# Reading mutations in a minibinder's interface

The target is an unannotated protein from a freshwater metagenome, possibly a single domain: MLLASDGQHEITSSEAESPNAPLGELGKYIYEPDNSLIRSRLMSDFAEPFGLQTISPDIAYLSSDEKISSPWVRGFEVIDNLVFDRKQLKAYVKKNNIGILEIKKRGSDISPEELRRELSPKGEGAATLVVTRVGDAHRVLVTQPIS

The starting binder has 82 residues: MTLEYNSKTNTFRAEDDGVIDYLDFEEVSPILPEEIAALVDAGKISEAIIDITEKDGKLTIIVIFTDKKTGKIRLIWYDYTL

The binder's sixth strand, spanning Lys72 to Thr81, pairs with target residues Asp6 to Ser13. Its side chains also reach target Trp72 and a helical patch around target Ser36 to Leu42. All structures and binding effects here come from prediction, not experiment.

Each mutant is built on, and compared with, the best design so far. Mutations always belong to the binder.

## Mutant 1

What happens to binding when the binder carries Asp51Ser + Arg74Tyr?

Result: Predicted binding deteriorates sharply, leaving no reliable pose. Arg74 had formed a salt bridge with target Glu10, while Asp51 only grazed target Arg39. Losing the positive charge is a plausible cause, though neither mutation is tested alone.

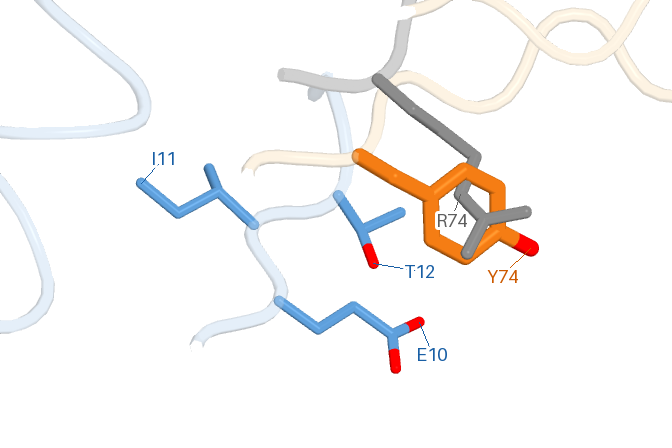
Arg74Tyr near target Glu10 and Thr12, with the old side chain gray, the new one orange and target residues blue. Dashes in these pictures mark polar contacts in a single prediction; a bond that most other predictions lack is treated as absent in the text.

## Mutant 2

Does Pro33Glu + Leu75Met damage binding?

Result: It does; predicted binding suffers. Met75 keeps the backbone hydrogen bond to target Ile11 but trades packing on target Ile11 and Ser40 for Leu42. Glu33 adds only glancing contacts. Flexible methionine may fit this largely hydrophobic patch less well than leucine.

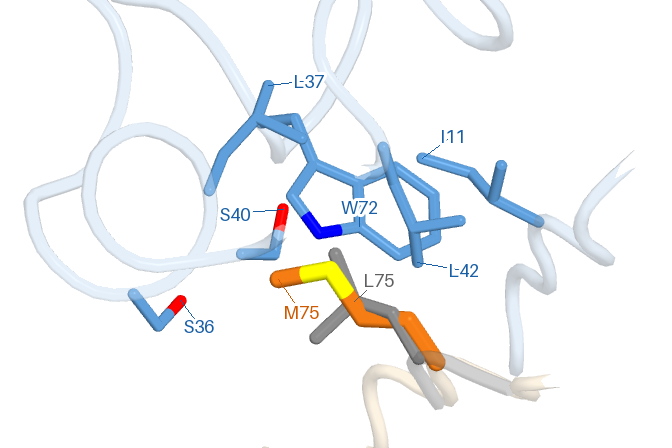
Leu75Met among target Ile11, Ser40, Leu42 and Trp72.

## Mutant 3

Where does Glu34Trp + Tyr80Leu stand against the best design so far?

Result: Behind it in predicted binding. Trp34 gains packing on target Leu2 and a backbone bond to target Leu3, while the smaller Leu80 loses target Met1 and Ala4. Either mutation could be responsible.

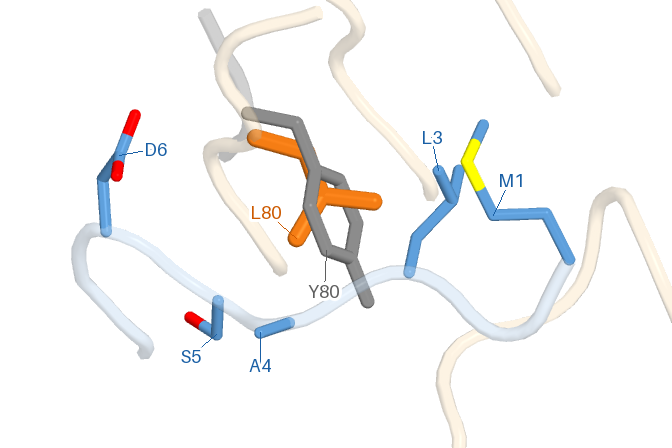
Tyr80Leu beside target Met1, Leu3, Ala4 and Ser5.

## Mutant 4

What would you expect Glu34Leu + Arg74Lys to do to binding?

Result: Probably nothing. Lys74 preserves the salt bridge to target Glu10 and the packing on target Thr12, suggesting that either positive side chain serves. Position 34 still just brushes target Met1.

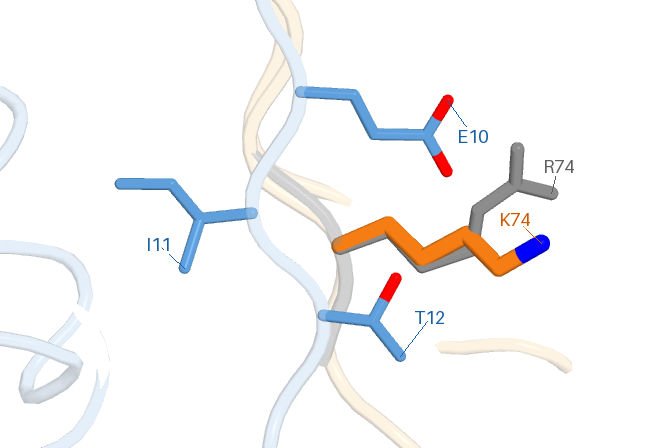
Arg74Lys beside target Glu10 and Thr12.

## Mutant 5

Does Lys72Asn + Leu75Gln + Trp77Val tighten or loosen the modelled complex?

Result: It loosens it greatly, and no dependable pose emerges. Lys72 had rested on target Thr12, and Leu75 and Trp77 on target Trp72, among other residues. Polar glutamine and small valine may cover that aromatic surface poorly.

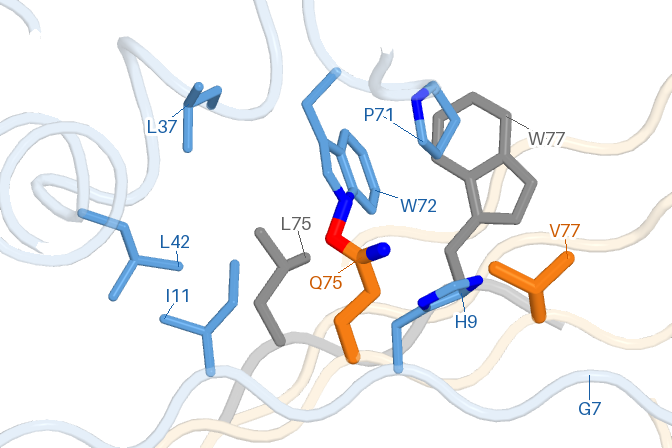
Leu75Gln and Trp77Val near target His9, Ile11 and Trp72.

## Mutant 6

How does binding respond to Glu34Asp + Asp51Leu + Tyr80Gly?

Result: It probably stays level. Asp34 makes no steady contact, Leu51 packs on target Ser36, and Gly80 gives up most of tyrosine's contact with the target's N-terminus. The ring seems dispensable here, unless the other mutations compensate.

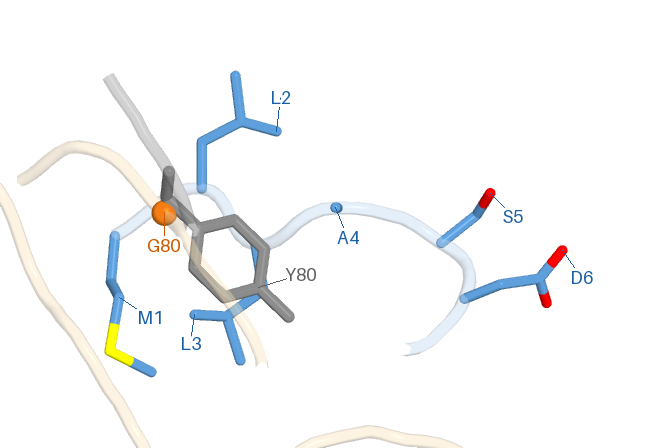
Tyr80Gly beside target Met1 to Asp6.

## Mutant 7

Is Leu32Gln + Glu34Ala + Leu75Ile harmful to binding?

Result: It is; predicted binding suffers severely, with no convincing pose. Positions 32 and 34, in a loop and a helix, had met only target Met1. Isoleucine at 75 stays hydrophobic but branches nearer the backbone, so shape may matter as well as polarity.

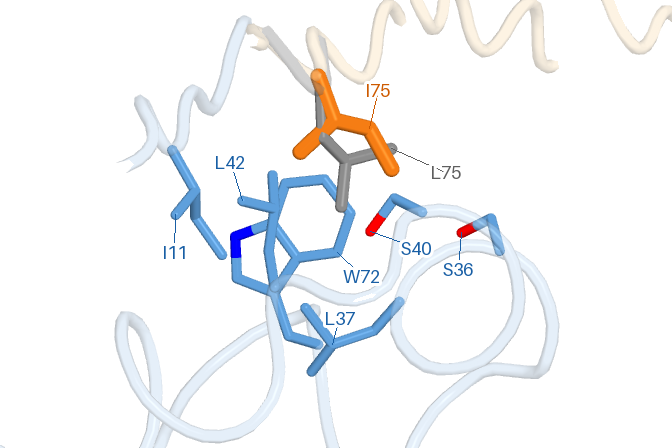
Leu75Ile among target Ile11, Leu37 and Trp72.

## Mutant 8

How does Pro33Ala + Leu75Glu + Tyr78Leu compare with the best design so far?

Result: Far behind in predicted binding, without a trustworthy pose. Pro33 had no steady contact, and Tyr78 lay against target Gln8. A charge at 75, beside target Ile11 and Leu37, is the likeliest culprit because burying it is costly.

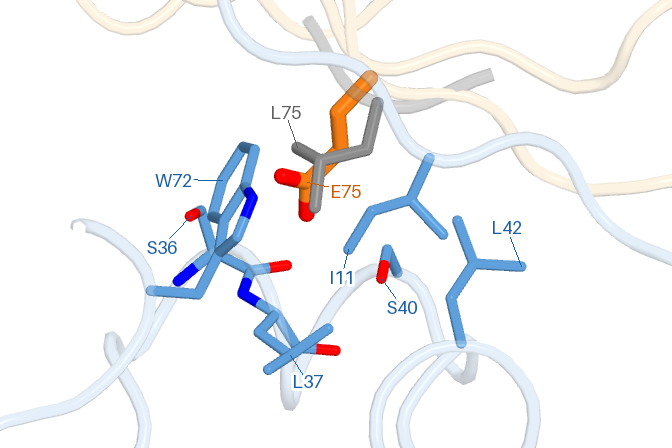
Leu75Glu laid onto the earlier design's pose, near target Ile11, Leu37 and Trp72.

## Mutant 9

What effect, if any, should Leu32Phe + Trp77Arg have on binding?

Result: They probably strengthen it, and both are carried forward. The backbone bonds from position 32 to target Met1 and from 77 to target His9 persist. Arg77 still packs on target Trp72, while binder Ile49 now meets target Arg39. Arginine can lie favorably against aromatic rings, but the contacts do not settle which mutation helps.

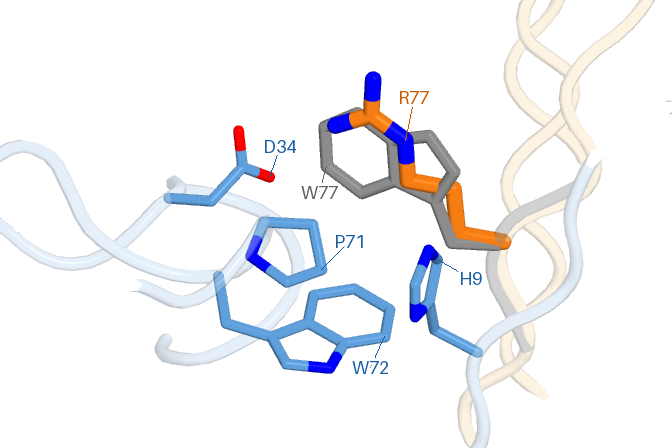
Trp77Arg near target His9, Asp34, Pro71 and Trp72.

## Mutant 10

Is the modelled complex tighter or looser with Phe32Trp + Ile76Asn + Asp79Glu?

Result: Much looser. Trp32 loses the backbone bond to target Met1, Asn76 loses packing on target Gln8, and binder Leu75 leaves target Ser40. Glu79 keeps its contacts. Asparagine favors strands less than isoleucine does, which may unsettle the pairing.

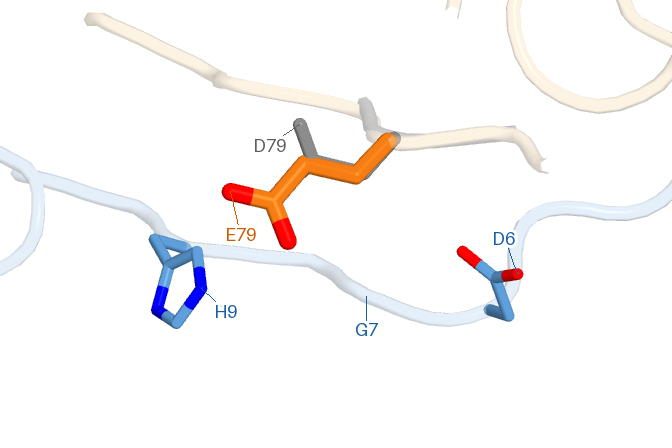
Asp79Glu beside target Asp6, Gly7 and His9.

## Mutant 11

What becomes of binding with Ile50Phe + Ile73Thr?

Result: It probably holds level. Position 50, in the fourth strand, makes no steady contact. Thr73, branched like isoleucine, retains the backbone bonds to target Ser13 and packing on target Leu42. Several contacts with target Met1 vanish without evident cost.

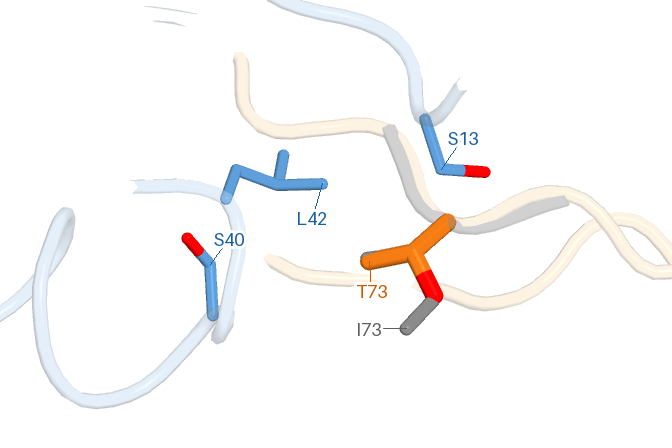
Ile73Thr near target Ser13 and Leu42.

## Mutant 12

Does Leu59Lys + Thr66Val + Ile73Thr impair binding?

Result: It doesn't; predicted binding is stable. Lys59, in the fifth strand, gives up packing on target Met1, position 66 stays clear of the target, and Thr73 again keeps its contacts. Binder Arg77 gains a hydrogen bond to target Pro71's backbone, with no net benefit.

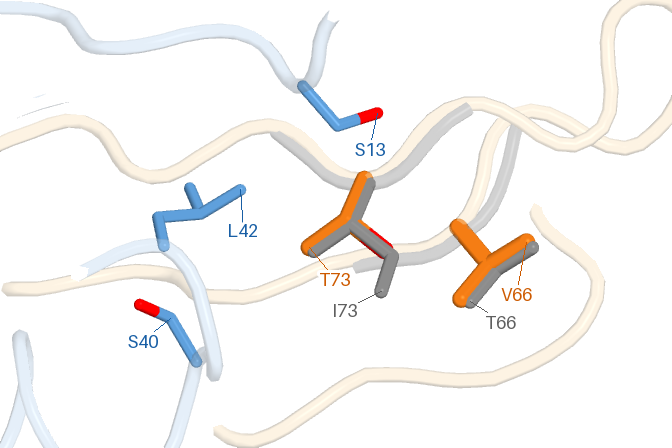
Ile73Thr and Thr66Val, with target Ser13, Ser40 and Leu42.

## Mutant 13

Where does Asp51Gln + Ile62Val + Tyr80Val place relative to the best design so far?

Result: Far behind in predicted binding. Asp51 by now forms a salt bridge with target Arg39, which neutral glutamine loses. Val62 still packs on target Ser36, while Val80 loses target Met1 and Ala4. The bridge may matter, although Leu51 was tolerated before it formed.

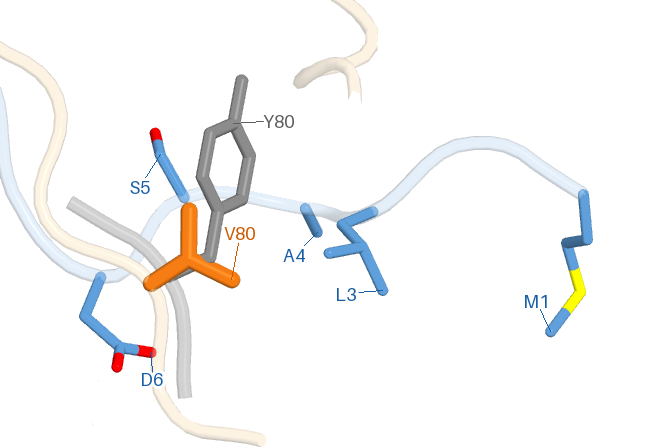
Tyr80Val beside target Met1, Leu3, Ala4 and Ser5.

## Mutant 14

What should Lys44Leu + Ile50Phe + Ile73Thr do to binding?

Result: Probably strengthen it, and all three are kept. Only Lys44Leu separates this from mutant 11, so it earns the credit in this background. Loop position 44 has no steady target contact before or after, so any benefit is presumably indirect.

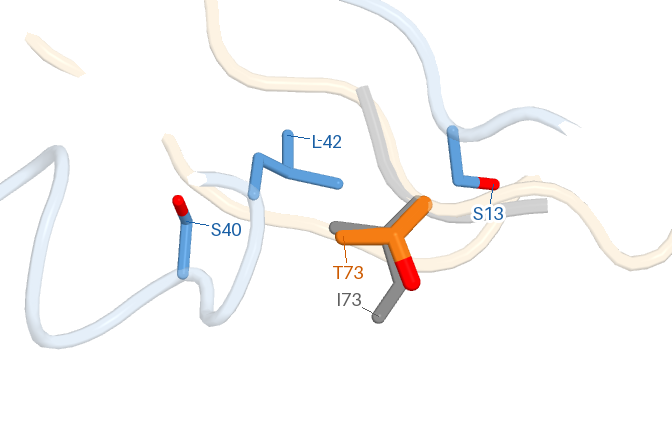
Ile73Thr beside target Ser13, Ser40 and Leu42.

## Mutant 15

In the model, does Val40Ile + Lys55Glu + Thr66Val tighten or loosen the complex?

Result: It tightens it, and all three are carried forward. None of these helix and strand positions steadily touches the target, but binder Ile62 gains packing on target Trp72. A subtle adjustment of the binder's fold may be responsible.

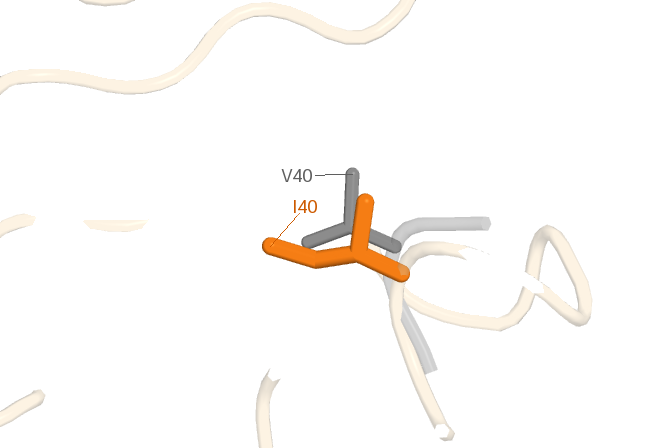
Val40Ile, with no target residue close enough to draw.

## Mutant 16

How does binding fare with Pro30Gly + Ile64Asp + Tyr78Phe?

Result: It probably stays level. Asp64 trades packing on target Ser36 and Arg39 for a salt bridge with that arginine, perhaps an even exchange. Phe78 keeps target Gln8 and adds Ser5, while position 30 still only skims the target's N-terminus.

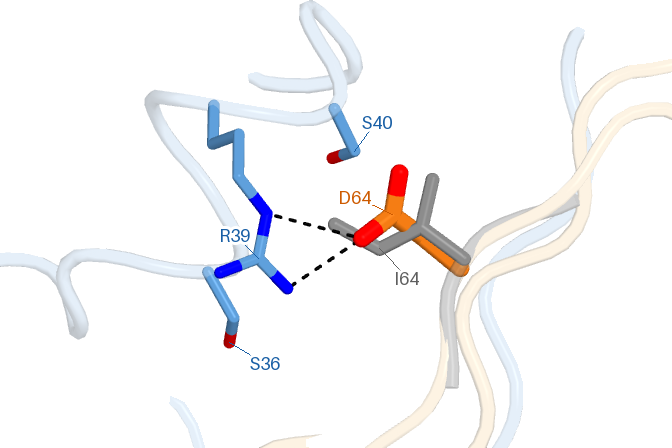
Ile64Asp near target Ser36, Arg39 and Ser40.

## Mutant 17

Does Leu75Phe + Ile76Leu + Arg77Lys hurt binding?

Result: It does; predicted binding falls steeply, and no credible pose remains. All three sit mid-strand, where Leu75 and Arg77 had packed on target Trp72 and Ile76 on target Gln8 and Glu10. Phenylalanine may be too bulky, though the blame could be shared.

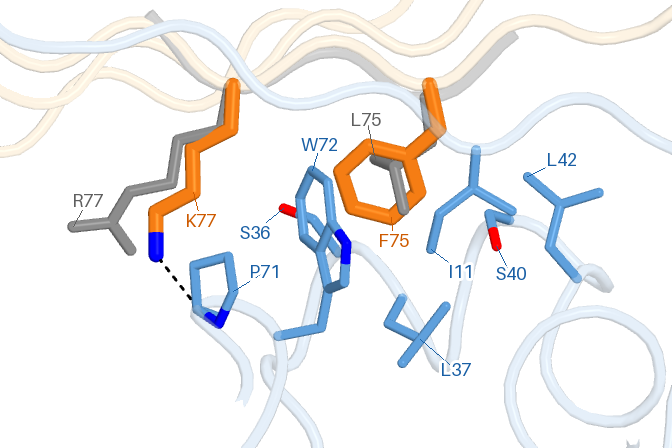
Leu75Phe and Arg77Lys near target Ile11, Pro71 and Trp72.

## What this target wants

The best design overall is mutant 15, confidently modelled and predicted to bind far better than the start: MTLEYNSKTNTFRAEDDGVIDYLDFEEVSPIFPEEIAALIDAGLISEAIFDITEEDGKLTIIVIFVDKKTGKTRLIRYDYTL

It carries Leu32Phe + Val40Ile + Lys44Leu + Ile50Phe + Lys55Glu + Thr66Val + Ile73Thr + Trp77Arg.

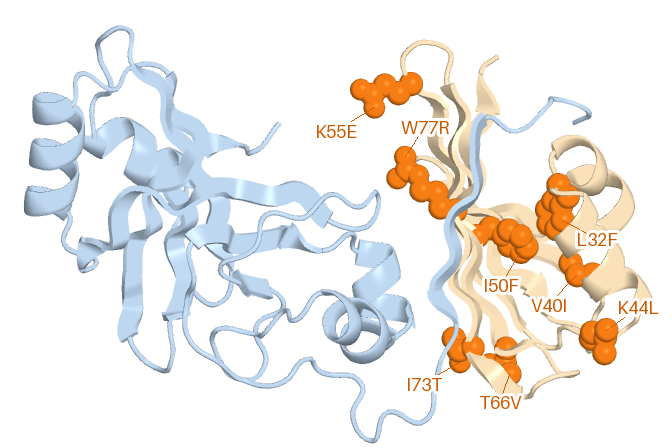
The final complex, with the target pale blue, the binder pale orange and mutated side chains as orange spheres.

The predictions favor a strand whose backbone pairs with the target at binder positions 73, 75, 77, 79 and 81. They favor leucine at 75, arginine or lysine at 74 facing target Glu10, isoleucine at 76, and arginine or tryptophan at 77 against target Trp72. Position 73 accepts isoleucine or threonine. Alongside, Ile62 and Ile64 cover the target helix and Asp51 pairs with target Arg39. Contacts with target Met1 appear expendable, and positions outside the interface can still help.

Above all, the predictions argue against replacing Leu75: every mutant that does so fares worse, though always with other mutations present. Replacing Ile76, or removing the charge at 74 or an established bridge at 51, also looks risky.